Substitutions in a nanobody against a STAS/SEC14 domain protein

The target was a STAS/SEC14 domain-containing protein from Myxococcota.

Target sequence: MVTVENREGRLIEVRQTGRVTVEELQASFPVFQRILSSKRERFVMATDWRGMRVLDSKTSEFLLGIMRDKNDRIERQVLVMDPSAVMGLQVHRLFKDAGGESRAVFESPDQARAWLDGVLTPLEMGSLRRFLTAGMAA

Starting nanobody, numbered sequentially along the chain: QVQLVESGGGLVQAGGSLRLSCAASRSTFSINPTGWYRQAPGKQRELVADIGGGGSINYADSVKGRFTIARDNAKNTAYLQMNSLKPEDTAVYYCNALVQGQFAFFLWGQGTQVTVSS

Computed backbone of the complex, before any changes:
Amino acid sequence: MVTVENREGRLIEVRQTGRVTVEELQASFPVFQRILSSKRERFVMATDWRGMRVLDSKTSEFLLGIMRDKNDRIERQVLVMDPSAVMGLQVHRLFKDAGGESRAVFESPDQARAWLDGVLTPLEMGSLRRFLTAGMAA
Amino acid sequence: QVQLVESGGGLVQAGGSLRLSCAASRSTFSINPTGWYRQAPGKQRELVADIGGGGSINYADSVKGRFTIARDNAKNTAYLQMNSLKPEDTAVYYCNALVQGQFAFFLWGQGTQVTVSS
């Protein structure tokens, strides 16, 4: 499952769970593009991968292409995931291959919030806190 | 390789105080944001306090008013002053910080034991 929302300002909230496919990424892409086109400023992305399975190579390559294409539109991206050696390696490789110094991966919502401190407005930070809390369901 | 090193833990009686320190093994590496986490036996690791990238400070509800986090940017050192300690504060305390580099990465210290006896 993939959801993409822009609830406050320049904050994009992306949640991905289960085995994400190219078809799901393609289906969510028009929403993502509409959000990016709504403003000239760069956006901040919060991506929640808690509960997501390792991507297959086709899906990983497709996602990498999107990330490279949109690097100029993203000021920062945080990714929150569950502790996993295999997923951790995949994500670090993906972010390294995408390029840029604007992306970071955390195993804790608190680390993501701390890294975006001073980047987000108070309203955007409030939305981020609600978004990350909603993903903490056991 | 850069490491985060915690110090200042130990055994203290309830009502006592301790000051924890966290520093990078190389003083030229930024440790921002910085946070303190703790883990008691059989429990999940939890945030105690952090200082965000923009300087905002957050505390867990269980330690508000008793603990104070600070960062000395000139020394790249973070501190956790723990006052009015309770037995439920007993845990291994971990420093966690973003260390600036080509790809942003986060380090955990090895941890320092804090034991509060009643």
């Amino acid at each position: 499952m993939v959801t993409v929302e822009n609830r406050e300002g320049r904050l994009i909230e992306v949640r991905q769970t289960g085995r994400v496919t190219v078809e799901e990424l393609q289906a969510s892409f028009p929403v993502f593009q509409r959000i990016l086109s709504s403003k000239r400023e760069r956006f901040v992305m919060a991506t929640d991968w808690r509960g997501m399975r390792v991507l297959d190579s086709k899906t990983s390559e497709f996602l990498l292409g999107i990330m490279r294409d949109k690097n100029d539109r993203i000021e920062r991206q945080v990714l929150v995931m569950d502790p996993s050696a295999v997923m951790g390696l995949q994500v670090h490789r993906l972010f390294k291959d995408a390029g840029g110094e604007s992306r970071a991966v955390f195993e804790s919502p608190d680390q993501a919030r701390a890294w975006l401190d001073g980047v987000l407005t108070p309203l955007e930070m409030g939305s981020l806190r609600r978004f990350l809390t909603a993903g903490m369901a056991a | 390789q850069v490491q985060l090193v915690e110090s200042g833990g130990g055994l203290v009686q309830a009502g006592g105080s301790l000051r924890l320190s966290c520093a990078a093994s190389r003083s030229t590496f930024s440790i921002n944001p910085t946070g303190w986490y703790r883990q008691a036996p059989g429990k999940q690791r939890e945030l105690v306090a952090d200082i965000g990238g923009g300087g905002s400070i957050n505390y867990a509800d269980s330690v508000k008013g008793r603990f104070t986090i600070a960062r000395d940017n000139a020394k790249n050192t973070a501190y956790l002053q723990m006052n009015s300690l309770k037995p439920e504060d007993t845990a291994v305390y971990y420093c966690n910080a973003l260390v600036q580099g080509q790809f942003a990465f986060f380090l955990w210290g090895q941890g320092t034991q804090v034991t509060v006896s009643s």

All structures were predicted, and effects on binding were estimated from those computed interfaces rather than measured.

Round 1 made G52->T in CDR2 of the starting design, where the glycine only grazed target A114 and D117. Predicted binding was far weaker, and the starting design remained the running best. The variant could not be placed reliably on the target. Glycine has no side chain, so there may have been too little room for a branched threonine.

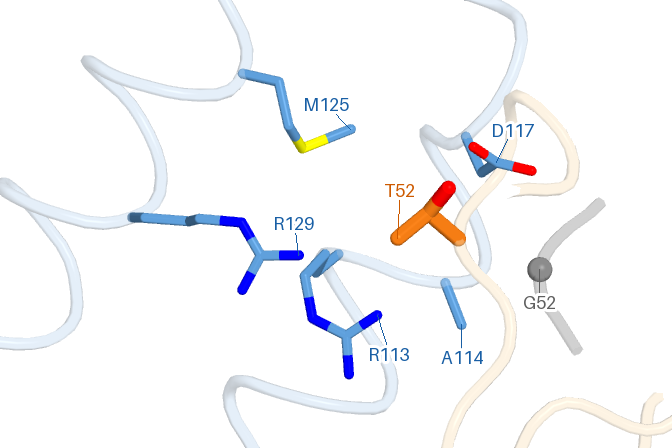
G52->T laid onto the earlier design's pose, with the old residue gray, the new one orange, and target R113, A114, D117, M125 and R129 blue. Here and below, any dashes link polar atoms that lie close in one sampled model; the text counts only contacts that most of the models share.

Round 2 combined G54->T + S56->I + F106->L. In CDR2, G54 and S56 had hydrogen-bonded to target D117, while in CDR3 the binder's F106 had rested against the target's own F106. The set was predicted to weaken binding greatly and was dropped. No dependable complex emerged. Losing the serine hydroxyl, the glycine's flexibility or the aromatic ring could each have contributed.

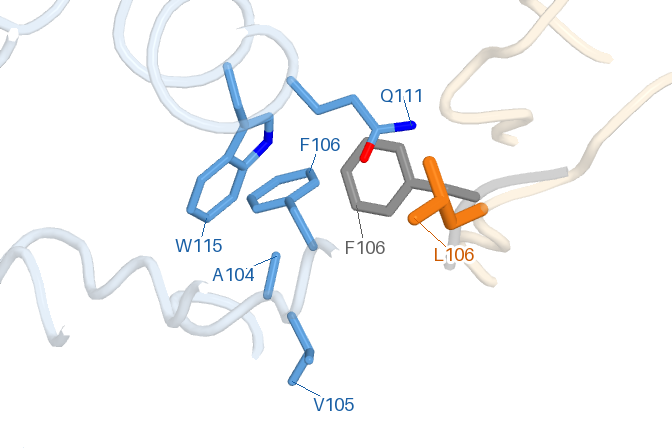
Binder F106->L overlaid on the earlier pose, with target A104, V105, F106, Q111 and W115.

Round 3 tried D50->P + F103->S + F106->N. D50 in CDR2 had formed a salt bridge with target R113. In CDR3, F103 had no consistent partner and F106 lay against target F106. Predicted binding was sharply reduced, leaving the running best in place. The new contacts were uncertain, but proline cannot supply a negative charge and asparagine is a poor replacement for a nonpolar ring, so there were several plausible causes.

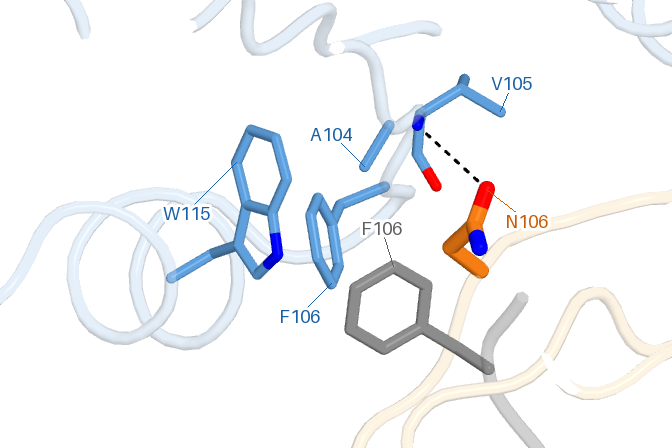
Binder F106->N with target A104, V105, F106 and W115.

In round 4, D50->A + G54->R + F106->Y changed the binder residues that met target R113, D117 and F106, respectively. Predicted binding was much weaker, and none was kept. The model gave no trustworthy arrangement. Removing an acid and adding a base may have made CDR2 less suited to target R113, though this could not be separated from the added bulk or the tyrosine hydroxyl.

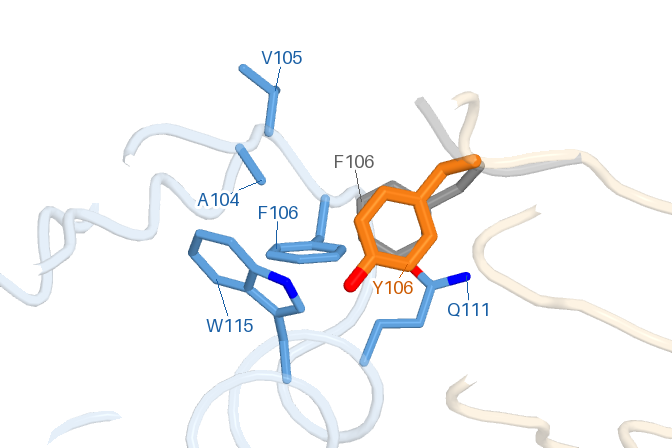
Binder F106->Y superimposed on the earlier pose, with target A104, V105, F106, Q111 and W115.

Round 5 made F106->L alone, replacing the CDR3 ring that leaned on target F106. This was predicted to weaken binding severely, so the phenylalanine stayed. The variant had no well-defined position on the target. Because leucine is also hydrophobic, the result suggested that this site needed the size or flat face of phenylalanine as well as its nonpolar character.

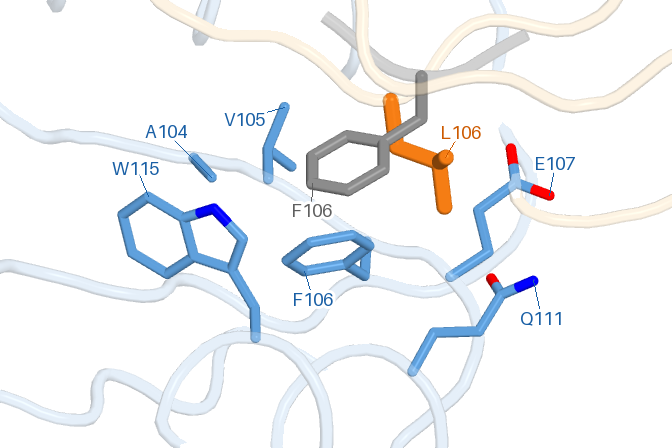
Binder F106->L with target A104, V105, F106, E107, Q111 and W115.

Round 6 introduced G53->Y + G54->N + F106->L. The two CDR2 glycines had made backbone-to-backbone hydrogen bonds with target A114 and D117, respectively, and binder F106 had touched target F106. Predicted binding was greatly reduced, and the set was discarded. No reliable contacts could be read. Since F106->L had been damaging by itself, the round said little about either glycine.

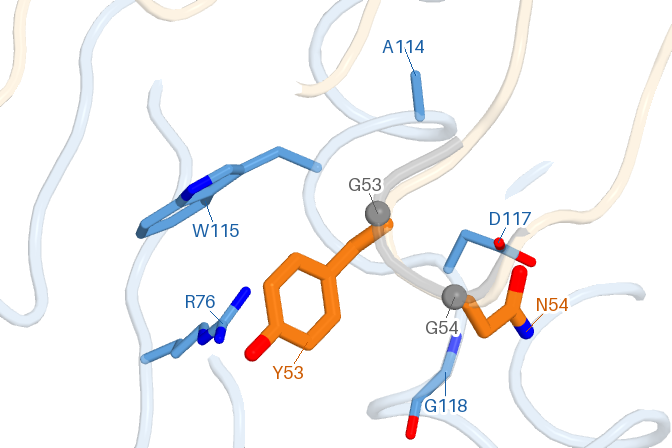
G53->Y + G54->N overlaid on the earlier pose, with target R76, A114, W115, D117 and G118.

Round 7 tested G54->Y, at a CDR2 position whose backbone had hydrogen-bonded to target D117. Predicted binding was far weaker than for the running best, which stood. The complex was too uncertain to interpret. Glycine can adopt backbone angles that strain other residues, and the loop probably relied on that freedom to fit around target D117.

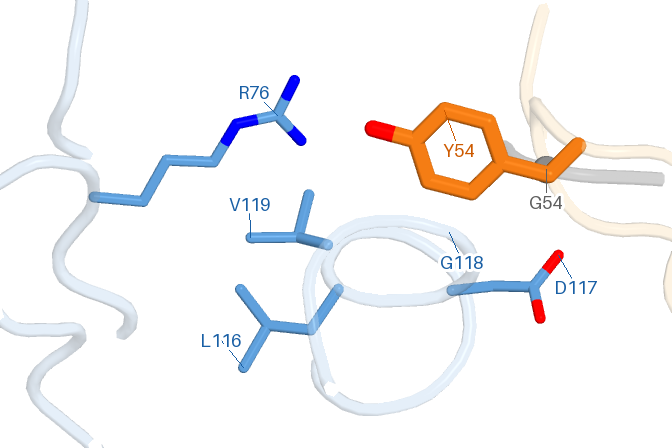
G54->Y laid onto the earlier pose, with target R76, L116, D117, G118 and V119.

Round 8 brought together G54->H + G55->E + N96->V. Both glycines had offered backbone hydrogen bonds to target D117, and N96 in CDR3 had hydrogen-bonded to target Q111. The combination was predicted to weaken binding by a wide margin and was set aside. Its placement was unresolved. Besides any distortion of the loop, the new glutamate may have repelled target D117, and a valine side chain cannot hydrogen-bond.

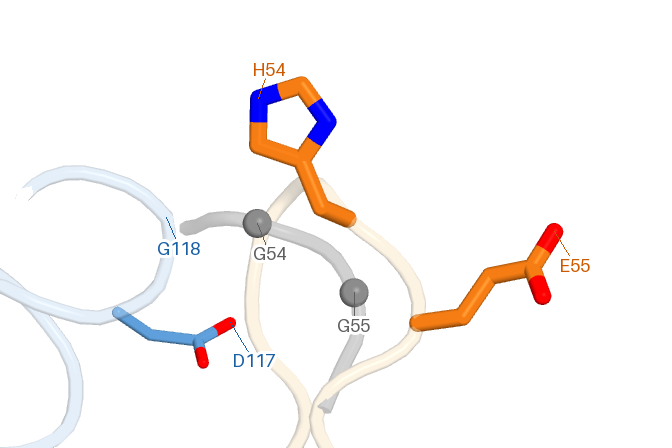
G54->H + G55->E superimposed on the earlier pose, with target D117 and G118.

Round 9 made G52->V, at the CDR2 glycine that lightly brushed target A114 and D117. Predicted binding was heavily reduced, and the glycine was retained. No convincing complex was found. Valine and threonine share a branched shape but differ in polarity, so their similar results pointed to crowding or backbone strain.

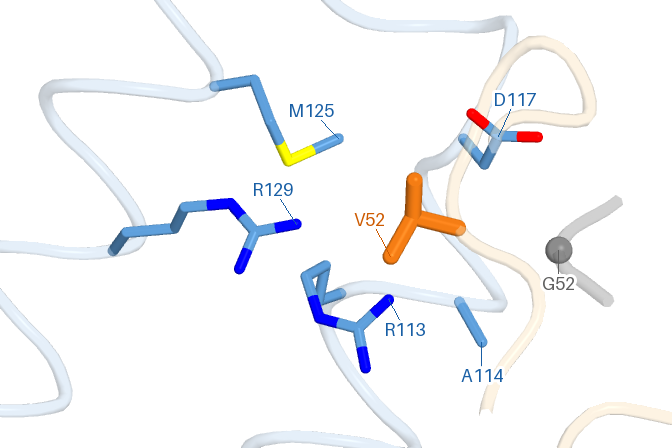
G52->V overlaid on the earlier pose, with target R113, A114, D117, M125 and R129.

Round 10 moved to CDR1 with P33->Q, where the proline had nestled against target A114 and W115. Predicted binding was much weaker, so the running best did not change. The glutamine's contacts could not be established. A long, polar side chain was probably a poor match for a nonpolar patch that had accommodated a compact ring.

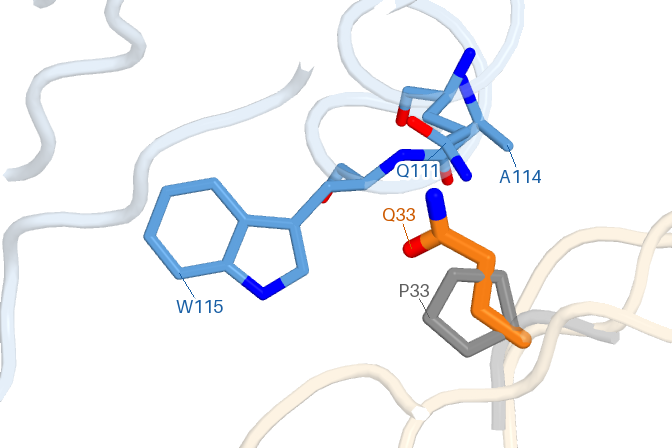
P33->Q laid onto the earlier pose, with target Q111, A114 and W115.

Round 11 applied P33->I + G53->H + Q102->R. Binder P33 had lain against target A114 and W115, binder G53 had bonded to the backbone of target A114, and Q102 in CDR3 had no regular contact. Together they were predicted to weaken binding greatly, and none was carried forward. The binding geometry was unclear. Extra bulk near target A114 was a plausible cause, but no single substitution could be blamed.

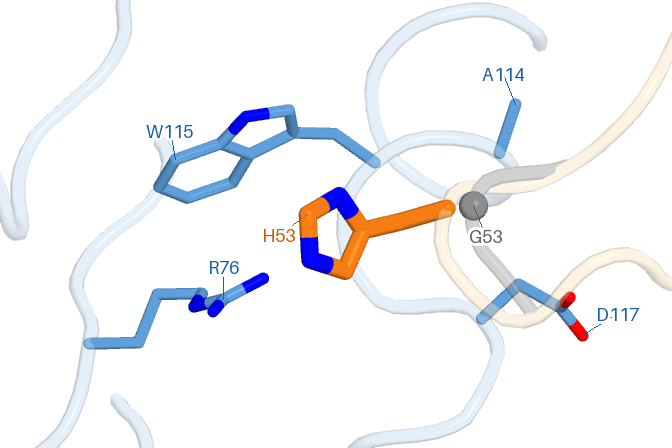
G53->H with target R76, A114, W115 and D117.

Round 12 made G101->R, at a CDR3 position with no persistent target contact. Predicted binding was improved, and this variant became the running best. The arginine found no steady partner either. Elsewhere, binder L98 now met target F106 and binder A104 met target W115, while binder N58 lost its packing against target R113. Replacing a flexible glycine may have shifted CDR3 toward those aromatic residues, although no contact of the arginine itself explained the gain.

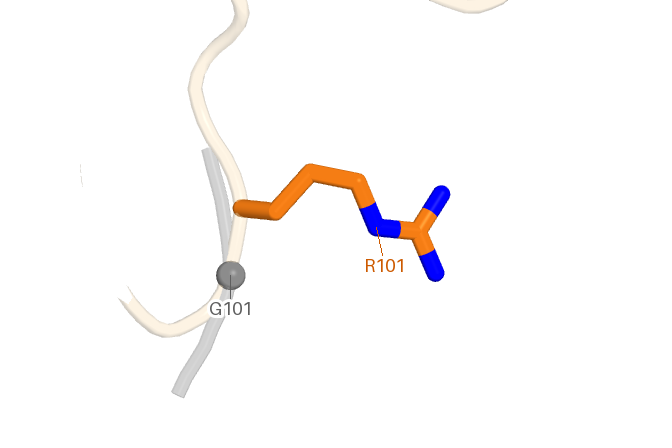
G101->R, with no target residue close enough to be drawn.

Round 13 added D50->F + G53->A + G54->N to the design carrying R101. These CDR2 residues had supplied the salt bridge to target R113 and backbone bonds to target A114 and D117. Predicted binding was far weaker, and the additions were dropped. The nanobody had no dependable placement. Phenylalanine cannot form a salt bridge, and replacing the glycines may also have reshaped the loop.

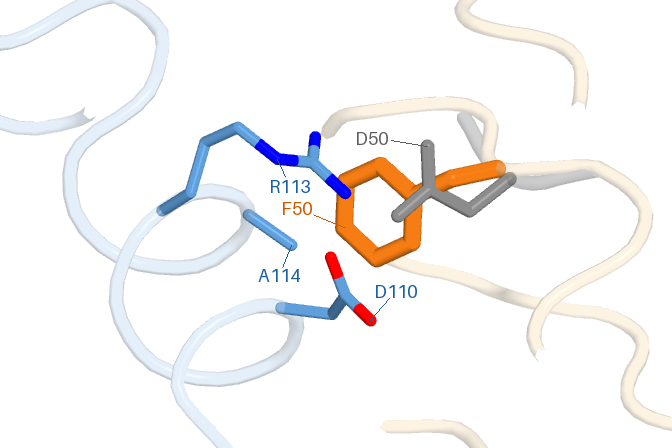
D50->F superimposed on the earlier pose, with target D110, R113 and A114.

Round 14 tried G54->K + G55->T + N58->P in CDR2. The glycine backbones had bonded to target D117, and the asparagine only skimmed target R113 and R129. Predicted binding was steeply reduced, so the running best held. No contacts could be assigned with confidence. All three replacements restrict the backbone, which may have prevented the shape needed around target D117.

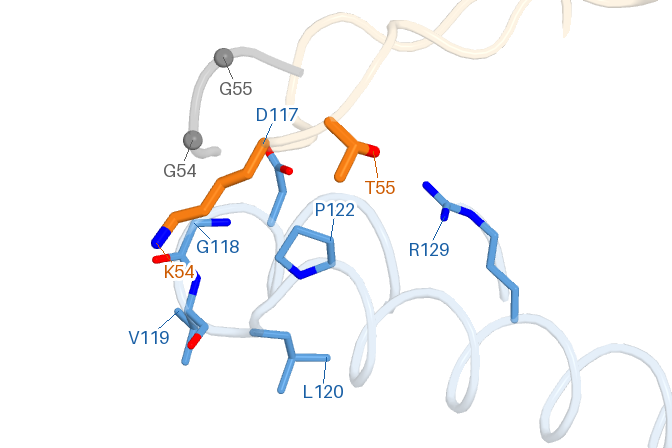
G54->K + G55->T overlaid on the earlier pose, with target D117, G118, V119, L120, P122 and R129.

Round 15 combined I31->G + S56->H + A104->L. I31 in CDR1 had no stable contact, S56 in CDR2 had bonded to target D117 through both backbone and side chain, and A104 in CDR3 had touched target W115. Predicted binding was much stronger, and all three joined R101 in the running best.

Binder L104 now reached both A104 and W115 of the target. Binder H56 kept only the backbone bond to target D117, and binder G31 had no lasting partner. Binder N58 regained its packing against target R113, while binder N96 lost its hydrogen bond to target Q111. Fuller coverage of a nonpolar patch by leucine was a likely explanation, but none of the three substitutions was tested alone.

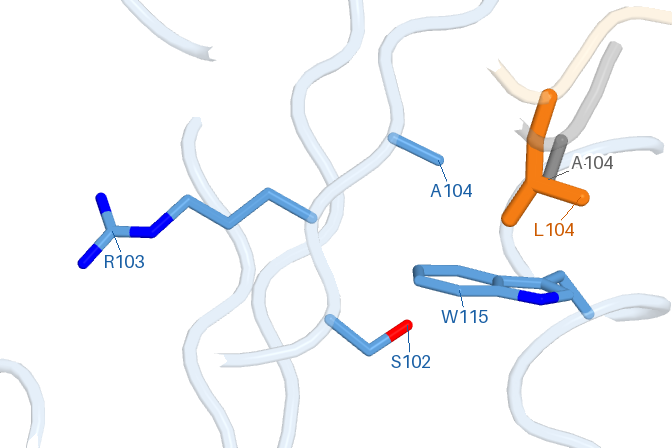
Binder A104->L with target S102, R103, A104 and W115.

Round 16 introduced G54->A + N96->D + F106->H. Binder G54 had bonded to target D117, binder N96 had only just reached target Q111, and binder F106 had rested on target F106 and Q111. The set was predicted to weaken binding greatly and was not kept.

Binder A54 pressed against target D117 and kept a hydrogen bond to it, but the backbone-to-backbone bond was gone. Binder D96 and H106 both hydrogen-bonded to target Q111, and binder P33 regained contact with target W115. The histidine still packed against target Q111 but no longer against target F106. The new polar bonds apparently did not repay the lost aromatic contact and backbone pairing, perhaps because polar groups must give up water to form them.

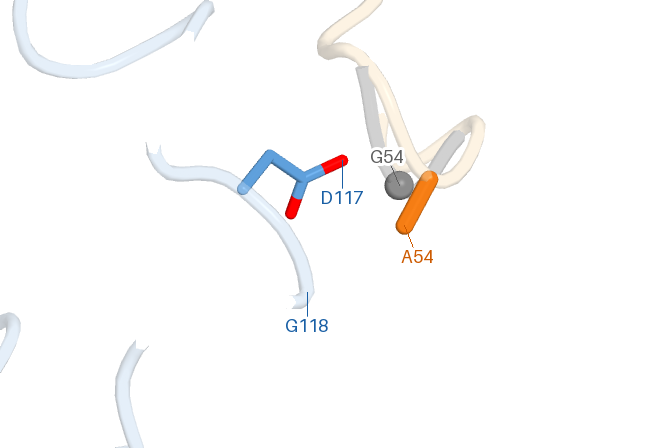
G54->A with target D117 and G118.

Round 17 made N58->I in CDR2, where the asparagine had lain against target R113. Predicted binding was far weaker, and the running best was retained. The variant could not be positioned reliably. A branched, nonpolar side chain may have suited the surroundings of target R113 and R129 less well than a polar amide.

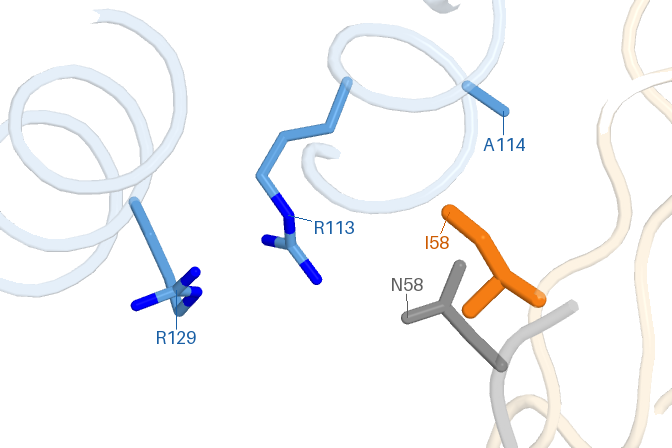
N58->I with target R113, A114 and R129.

The best design overall came from round 15 and carried I31->G + S56->H + G101->R + A104->L. Its interface was modelled with confidence, and its predicted binding was far stronger than that of the starting design.

Final sequence: QVQLVESGGGLVQAGGSLRLSCAASRSTFSGNPTGWYRQAPGKQRELVADIGGGGHINYADSVKGRFTIARDNAKNTAYLQMNSLKPEDTAVYYCNALVQRQFLFFLWGQGTQVTVSS

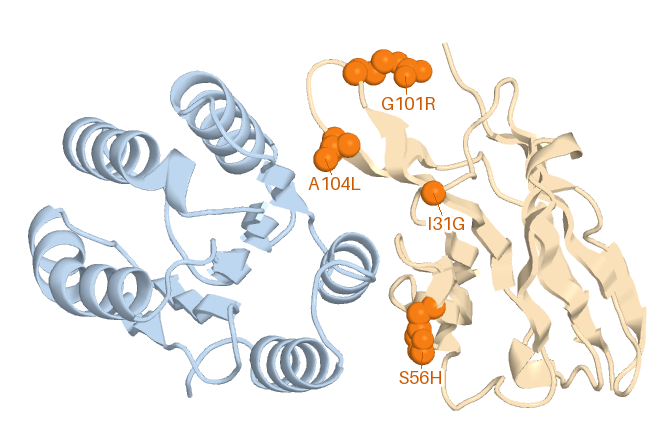
The whole final complex, with the target pale blue, the binder pale orange, and side chains that differ from the start as orange spheres.

The predictions favored a binder that fitted closely against the target helix bearing R113, A114 and W115 and the adjoining loop at D117. In CDR2, that meant glycines from 52 to 55, with the backbone of positions 53 to 56 supplying hydrogen bonds. Single substitutions supported glycine at 52 and 54, whereas the evidence for 53 and 55 came only from combinations. Around this loop, the favored binder had a compact P33 against target A114, framework L47 against target D110, and an acidic D50 and polar N58 beside target R113. Binder L47 was never varied, and D50 was never varied alone.

In CDR3, the predictions favored substantial nonpolar side chains. Binder F106 lay on target F106 and Q111, binder L98 on target F106 and W115, binder L104 on target A104 and W115, and binder F103 on target H92. Of these, only binder F106 was tested by itself. Arginine was preferred to glycine at binder position 101, apparently indirectly, while the side-chain hydrogen bonds from positions 56 and 96 could be lost in a design with stronger predicted binding.

The changes to avoid, on these predictions, were adding side chains to the CDR2 glycines, putting a long polar residue at binder position 33 or a branched nonpolar one at 58, replacing the binder's phenylalanine at 106, and probably removing its negative charge at 50.